Engineer: The target is a Cupin 2 conserved barrel domain-containing protein from the Parcubacteria group.

Target sequence: MKDCVLIRKKEVNNVLALEPMRGKRQLEPFRALFLSKKIPFGIMEDHEVSEAEAEVHKHEADLWIGLEGKAEFIYGGELVEPWIREGTHSNELGGEDIKGGTKVVLKAGDILYIPAGQPHMHTSSKTARMLIIKIPER

Starting minibinder: MKIQELHNLAMPPSTLRGVESDGRLSLIEVDIYAGTPLDYIERRFERVFERASGRRATARILRVEPAPDGFQRVVLLMEEEEQ

Computed backbone of the complex, before any changes:
Amino acid sequence: MKDCVLIRKKEVNNVLALEPMRGKRQLEPFRALFLSKKIPFGIMEDHEVSEAEAEVHKHEADLWIGLEGKAEFIYGGELVEPWIREGTHSNELGGEDIKGGTKVVLKAGDILYIPAGQPHMHTSSKTARMLIIKIPER
Amino acid sequence: MKIQELHNLAMPPSTLRGVESDGRLSLIEVDIYAGTPLDYIERRFERVFERASGRRATARILRVEPAPDGFQRVVLLMEEEEQ
């Protein structure tokens, strides 16, 4: 049985005050909690990122909530040059790109729900920070 | 640009395990989702290094090993060319 976890606004603000680092990363200390399965979410930072791997999760939805800045998302369509992540029973796919997807900008305060099975990828030309919540789906 | 940033640009999601650099050579050890094509990994690292330095970069994977939790452990050699 997992423990309840309370994260105060000040803890979130301390994390958002960190200096950005080029590339994509999940911010500590929430990353450690996420990887140890104590929480189902983290804070993703995209900073000066122009390219990204596309992904599909067949049994997991993504709930994205903008916290700071703007991120460019592409979702839907079809994965280009897809591959299966080994050891996932073919449930997790990566890909080089997305063909025919919908392009949107996720701003601070926006909410984007990506159901299981939908291709998606995200980038940012400046600094974007977003809450990402992983939701199991059939 | 620091190697951690180059890694973060090239292969998220992944885990940078170590890096050794000497001049234009960098030896990088990363855990990347198993099944990710090796040529895709090379192209991503090449593109990122080239953009950061302004010089052509070559990625060559030297070793691939199984790693825990659905990862493959990749050792790659990055070489940046002069001028």

All structures and binding changes here are computed from predicted interfaces, not measured.

The first trial puts G35R, Y40W, R44K and G70A into the binder. How does it fare?

Analyst: It underperforms the starting design in silico by a wide margin. Originally, binder Y40 rests against target W83 and E96, while both glycines graze target E86. Larger side chains may crowd this patch, but the variant cannot be placed reliably, so the cause is uncertain.

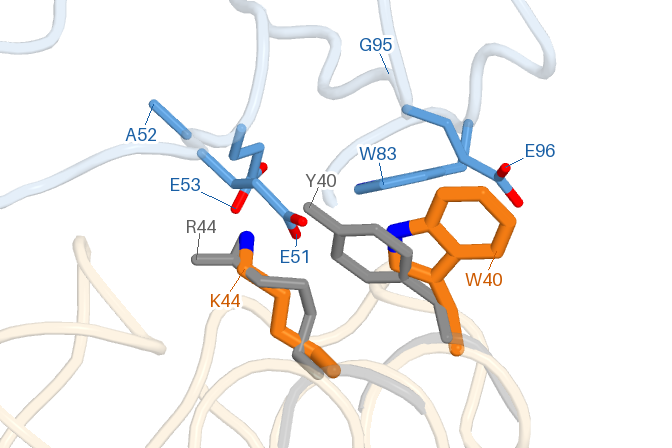
Y40W and R44K overlaid on the earlier pose near target E51, E53, W83 and E96, with old side chains gray, new ones orange and target residues blue. In every panel, a dashed line is a polar contact in that particular model; the text goes by what most predictions agree on, which may be fewer bonds.

Engineer: What about M11F, P13D, T15E and R51K?

Analyst: That set outperforms the start in silico and becomes the parent sequence. Binder F11 settles against target E53, which methionine only brushed, and binder E15 forms a salt bridge with target R31 that neutral threonine could not. Binder K51 keeps the bridge to target E51, and binder Y40 gains a hydrogen bond to target E53. These contacts plausibly outweigh placing binder D13 near the like charge of target E55, though no mutation is tested alone.

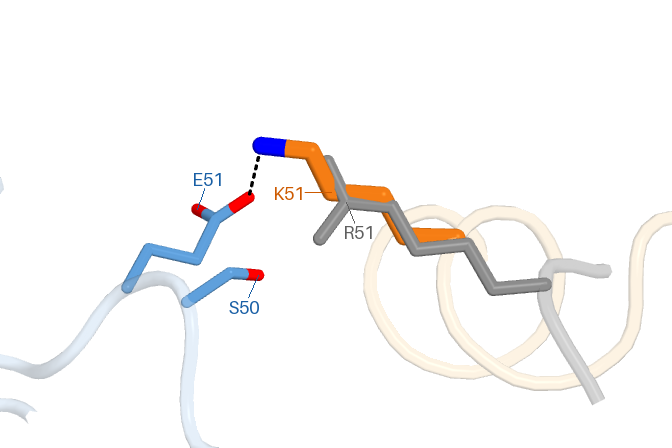
R51K beside target S50 and E51.

Engineer: What do A59F and E82R do?

Analyst: The pair outperforms the parent sequence in silico, and both are kept. Neither position makes a consistent target contact before or after, and binder R44 loses a salt bridge to target E51, so the contacts do not explain the gain.

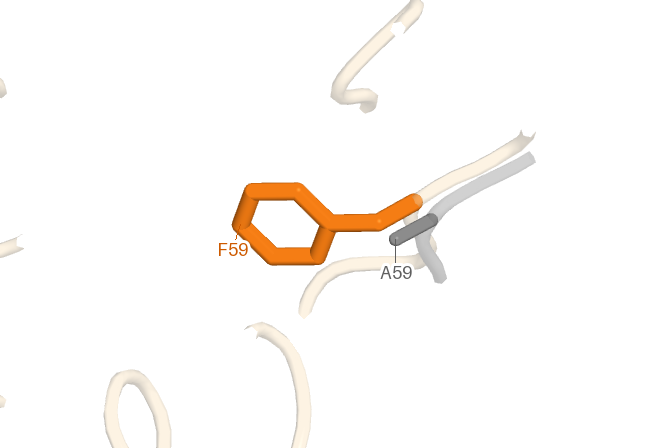
A59F, with no target residue close enough to draw.

Engineer: And Q4D with Y40Q?

Analyst: This variant underperforms in silico. The ring of binder Y40 lies against target E53, W83 and E96 and hydrogen bonds to E53. Glutamine keeps the E96 contact and reaches the backbone of target E81, which probably cannot replace a broad aromatic surface. Binder D4 also gives up a faint contact with target M21.

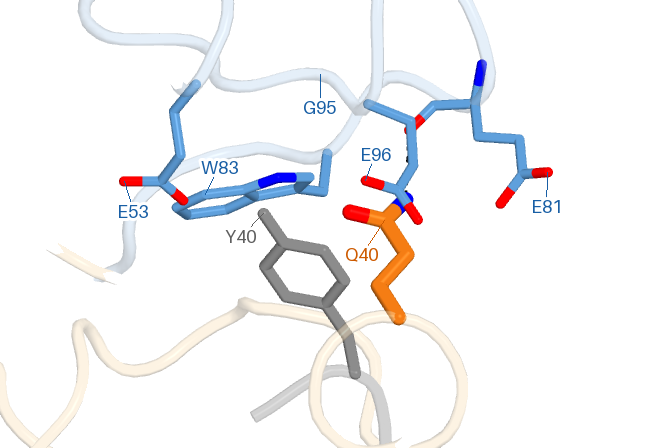
Y40Q among target E53, E81, W83 and E96.

Engineer: How does a trial of R44K and V48L come out?

Analyst: It underperforms heavily in silico. Binder L48 gains contact with target E51, but K44 only skims target E53, where arginine sat closely. Binder F11 and Y40 lose their hold on E53 too, suggesting that the cluster around this glutamate is worth more than the added leucine contact.

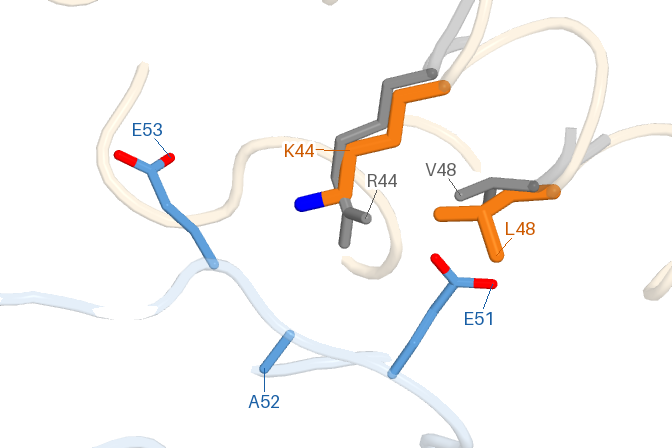
R44K and V48L near target E51, A52 and E53.

Engineer: What happens with P12A and Y40F?

Analyst: In silico, they underperform the parent sequence. Binder A12 still meets target K24, and F40 still lies against target W83 and E96. Without tyrosine's hydroxyl, however, the hydrogen bond to target E53 is gone. That is a likely cost, although removing proline may also loosen the binder's loop.

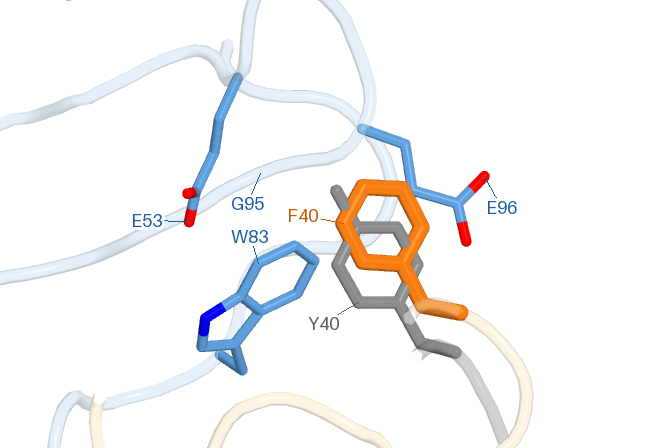
Y40F with target E53, W83 and E96.

Engineer: How about S14G and F71M?

Analyst: Together they outperform the parent sequence in silico and are carried forward. Binder G14 comes just within reach of target R31, while position 71 has no lasting target contact either way. Glycine might let the loop bend more comfortably beside binder E15, but the contacts explain little.

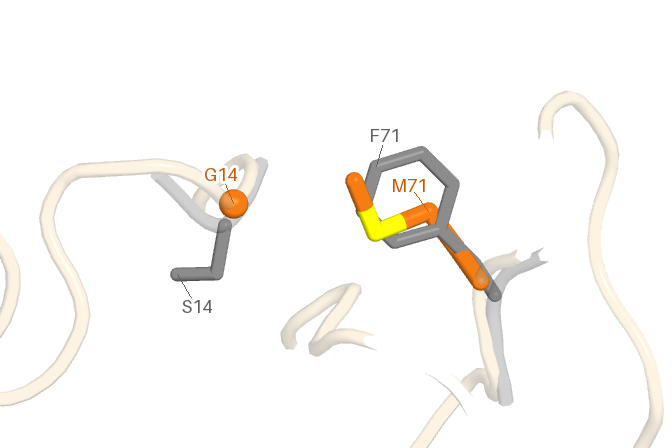
S14G and F71M, with no target residue near enough to show.

Engineer: What comes of F11K, A34Y, R44N and K51R?

Analyst: The combination underperforms severely in silico, with no dependable binding arrangement. In the parent sequence, binder F11 and R44 both lean on target E53, and binder A34 forms a backbone hydrogen bond with target E86. Disturbing both patches at once may be too much.

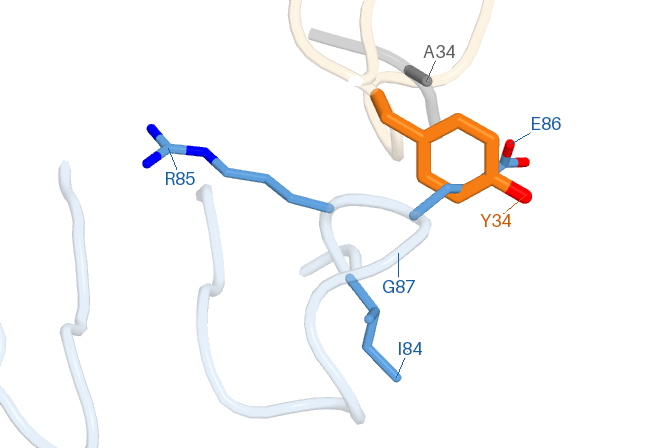
A34Y superimposed on the earlier pose, near target I84, R85 and E86.

Engineer: And Q4E plus E5S, in the binder's first helix?

Analyst: They underperform by a large margin in silico. Binder E5 lies along target R22 and forms a salt bridge with it, whereas short, uncharged serine hardly reaches it. Binder E4 loses the light touch on target M21, and binder Y40 parts from target E53. The missing charge pair is a likely contributor.

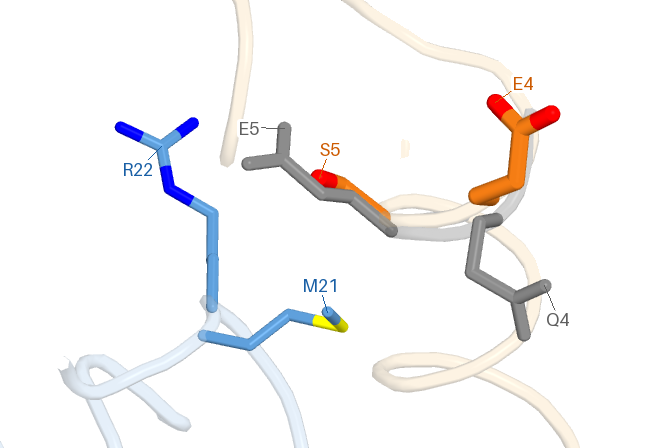
E5S and Q4E beside target M21 and R22.

Engineer: What is the result for P37L, Y40M, K51R and A52L?

Analyst: This set greatly underperforms in silico, and its position on the target is uncertain. It replaces binder P37, which sits against target W83, and removes the Y40 hydroxyl that bonds to target E53. The backbone of binder A52 hydrogen bonds to target R22, so leucine there could be awkward too.

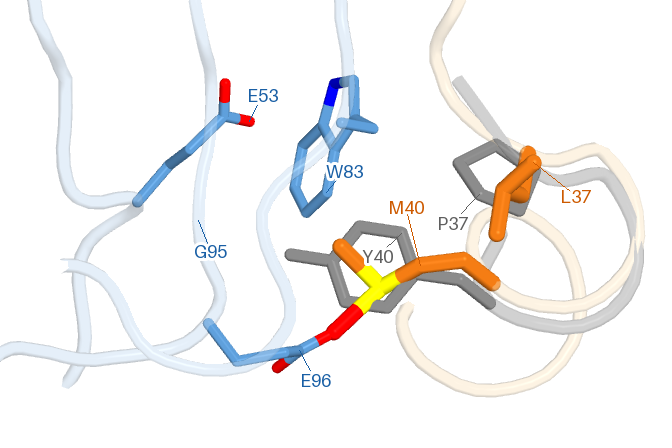
Y40M and P37L with target E53, W83 and E96.

Engineer: G14S and R82E restore two starting residues. How does that go?

Analyst: The double reversion underperforms sharply in silico. Binder S14 loses glycine's marginal contact with target R31, and position 82 still has no regular partner. So small a change does not account for the drop, but the direction agrees with the trials that introduced G14 and R82.

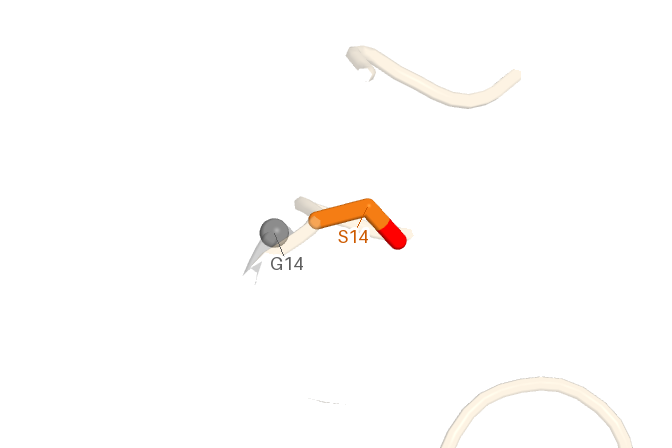
G14S, with no target residue within drawing range.

Engineer: What about N8D, L9A, P37A and K51T?

Analyst: In silico this variant underperforms badly, and no trustworthy pose emerges. In the parent sequence, binder N8 pairs its backbone with target K24, L9 nestles among target R22, G23 and V49, and P37 meets target W83. The alanines probably strip nonpolar contact from two separate patches.

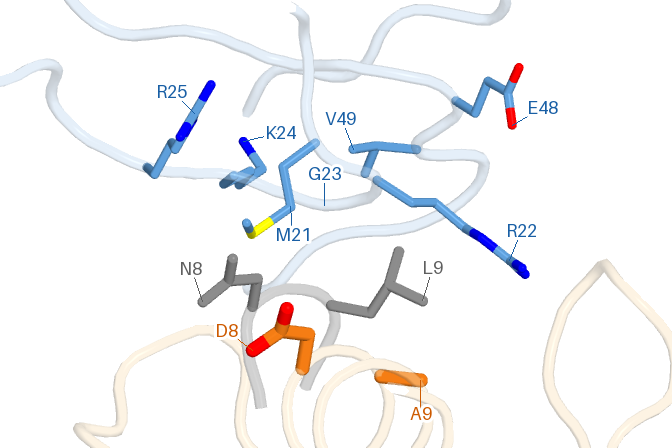
L9A and N8D laid onto the earlier pose, near target R22, G23, K24 and V49.

Engineer: How do F11N and T36M fare?

Analyst: They strongly underperform in silico. Binder M36 contacts target W83 as threonine did, but the smaller, polar N11 no longer covers target E53. Binder R43 also switches its salt bridge from target E96 to E81, while binder R47 takes up E96. Losing the phenyl ring may let the interface shift.

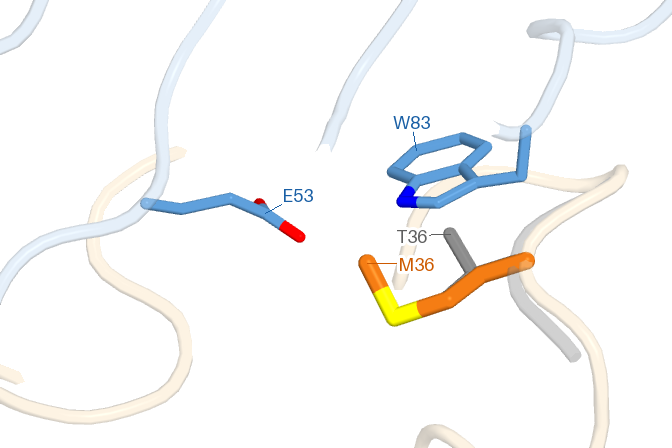
T36M near target E53 and W83.

Engineer: And a trial of E5D, Y33T, A34H and P37S?

Analyst: It underperforms by a long way in silico, leaving no reliable picture of the new contacts. Binder Y33, A34 and P37 normally meet target R85, E86 and W83 respectively, so much of the grip on that loop changes together. Binder D5 keeps its charge but may be too short for target R22.

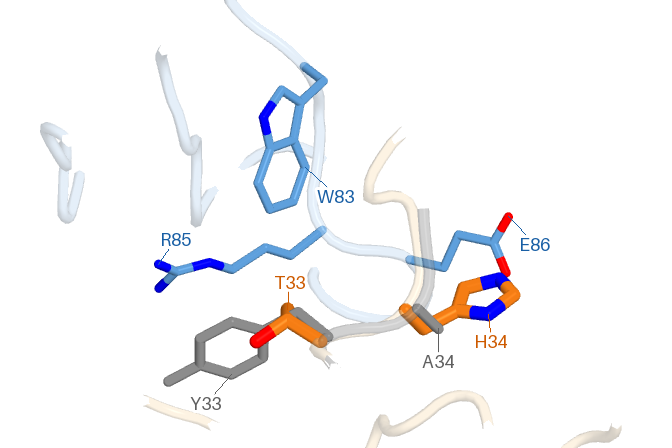
A34H and Y33T overlaid on the earlier pose, beside target W83, R85 and E86.

Engineer: What do F11V, Y33R, A34L and R44S give?

Analyst: A variant that underperforms markedly in silico and cannot be positioned with confidence. Binder V11 and S44 offer less side chain to cover target E53, and binder R33 would put a positive charge beside target R85. Either could hurt, as could leucine's bulk next to target E86.

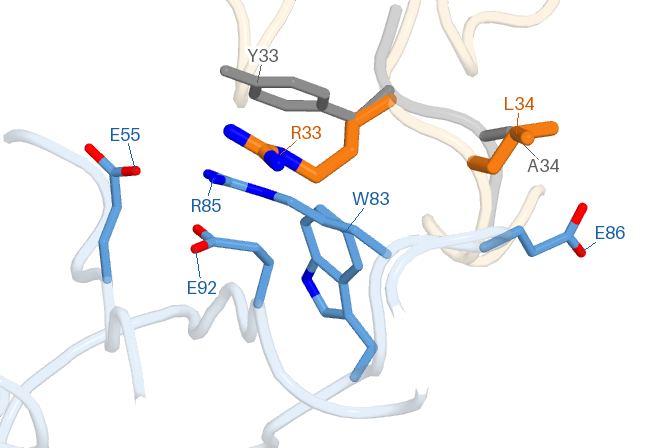
A34L and Y33R superimposed on the earlier pose, near target W83, R85 and E86.

Engineer: What happens with just A34Y and K51L?

Analyst: The pair underperforms heavily in silico. Binder Y34 merely brushes target R85 and E86, losing alanine's backbone hydrogen bond, so a small residue may be needed for the backbones to meet. Binder L51 also loses lysine's faint contact with target S50 and E51, and contacts around target E53 fall away, so the blame cannot be assigned to one mutation.

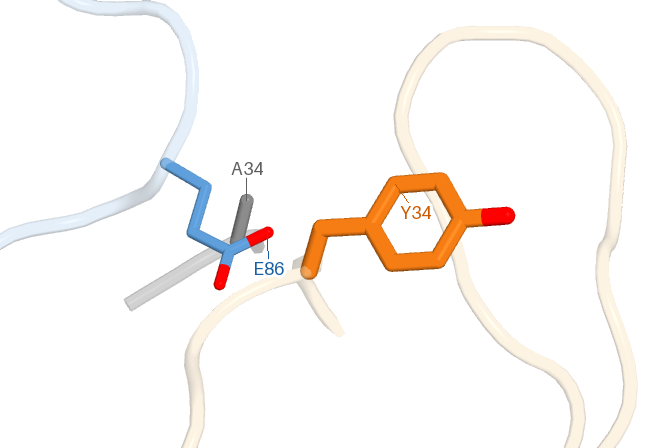
A34Y next to target E86.

Engineer: How about N8Y with R44K?

Analyst: In silico, it underperforms the parent sequence by a wide margin. Binder Y8 keeps the backbone bond to target K24 but rests on target M21 instead of G23, and binder E5 and L9 lose some packing nearby. Binder K44 again only skims target E53, and binder F11 pulls away from it, suggesting that positive charge alone cannot stand in for arginine.

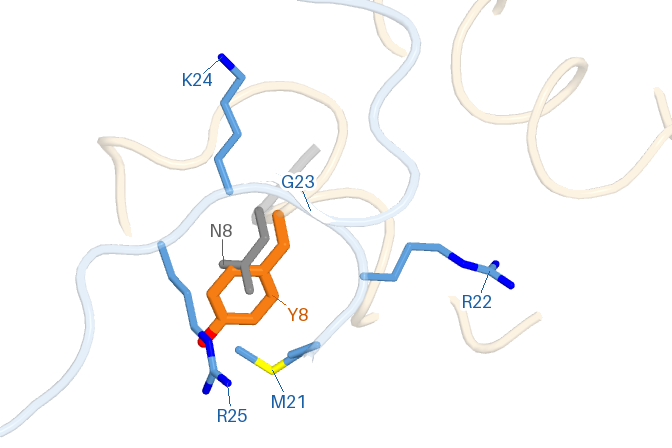
N8Y beside target M21, G23 and K24.

Engineer: And L9Y with R44L?

Analyst: These greatly underperform in silico. Binder Y9 adds hydrogen bonding to target S50 but leaves G23, while binder L44 contacts target E51 instead of E53. Binder F11 loses its packing against E53, Y40 its hydrogen bond there, and E15 its bridge to target R31. The local gain seems too small to offset those losses.

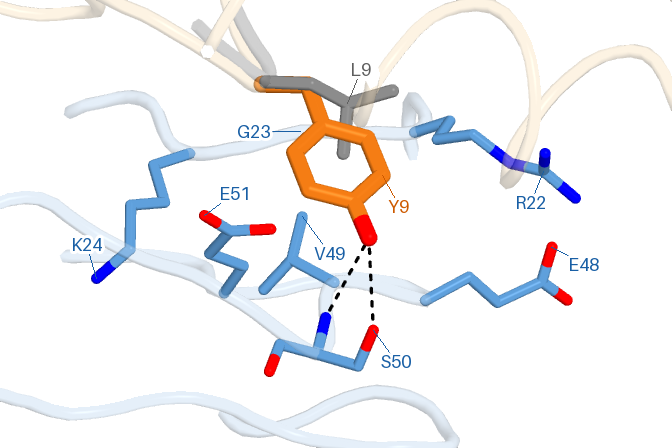
L9Y among target R22, G23, V49 and S50.

Engineer: What comes of N8W and D13K?

Analyst: The variant underperforms severely in silico. Binder K13 turns the repulsion with target E55 into a salt bridge, but sits near the positive target R85. Binder W8 keeps its backbone bond and spreads over target M21, K24 and R25, leaving G23, while binder Y40 detaches from target E53. The new contacts may come at the expense of the overall fit.

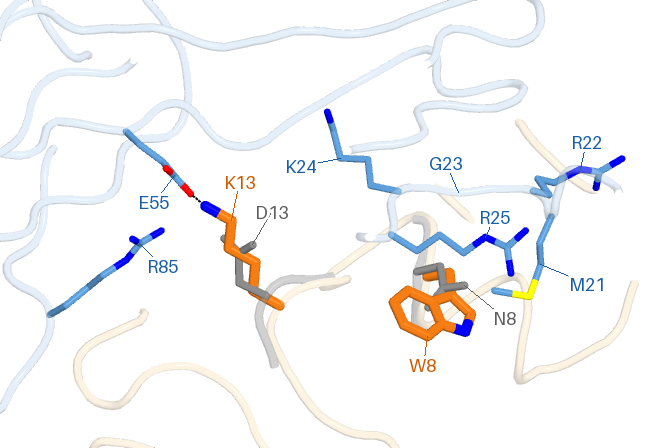
N8W and D13K with target M21, K24, R25, E55 and R85.

Engineer: Which design is best overall?

Analyst: The one carrying M11F, P13D, S14G, T15E, R51K, A59F, F71M and E82R. It far outperforms the start in silico, and its interface is predicted with confidence.

Final sequence: MKIQELHNLAFPDGELRGVESDGRLSLIEVDIYAGTPLDYIERRFERVFEKASGRRATFRILRVEPAPDGMQRVVLLMEEERQ

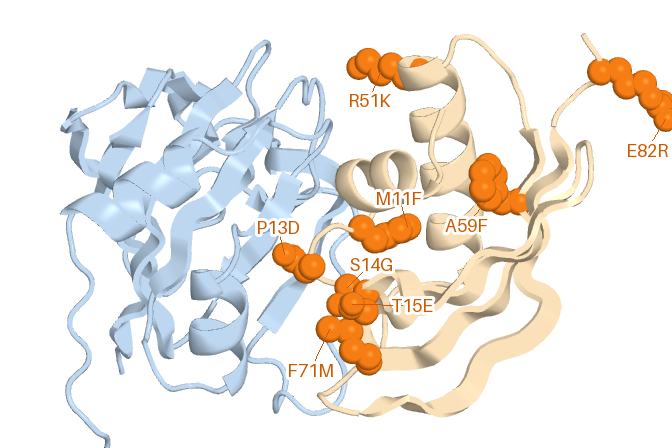
The final complex, with the target pale blue, the binder pale orange and side chains that differ from the start as orange spheres.

Engineer: So what does this target want from a binder?

Analyst: The predictions favor surrounding target E53 with an aromatic ring at binder position 11, tyrosine with its hydroxyl at 40 and arginine at 44. They also favor complementary charges: binder E5 and E15 facing target R22 and R31, and binder R43 and R47 facing target E96 and E51.

Compact binder residues N8 and A34 appear to suit the backbone pairing with target K24 and E86. Around them, binder L9 supplies nonpolar contact near target V49, binder Y33 lies against target R85, and binder T36 and P37 meet target W83. Binder G14 and R82 are favored as a pair, for reasons the contacts leave open.

Because every trial combines mutations, these preferences are inferences. The predictions argue against bulky residues at binder positions 8 and 34, against shrinking 5 or 11, and against replacing Y40 or R44, even with close chemical relatives or in exchange for a new contact elsewhere.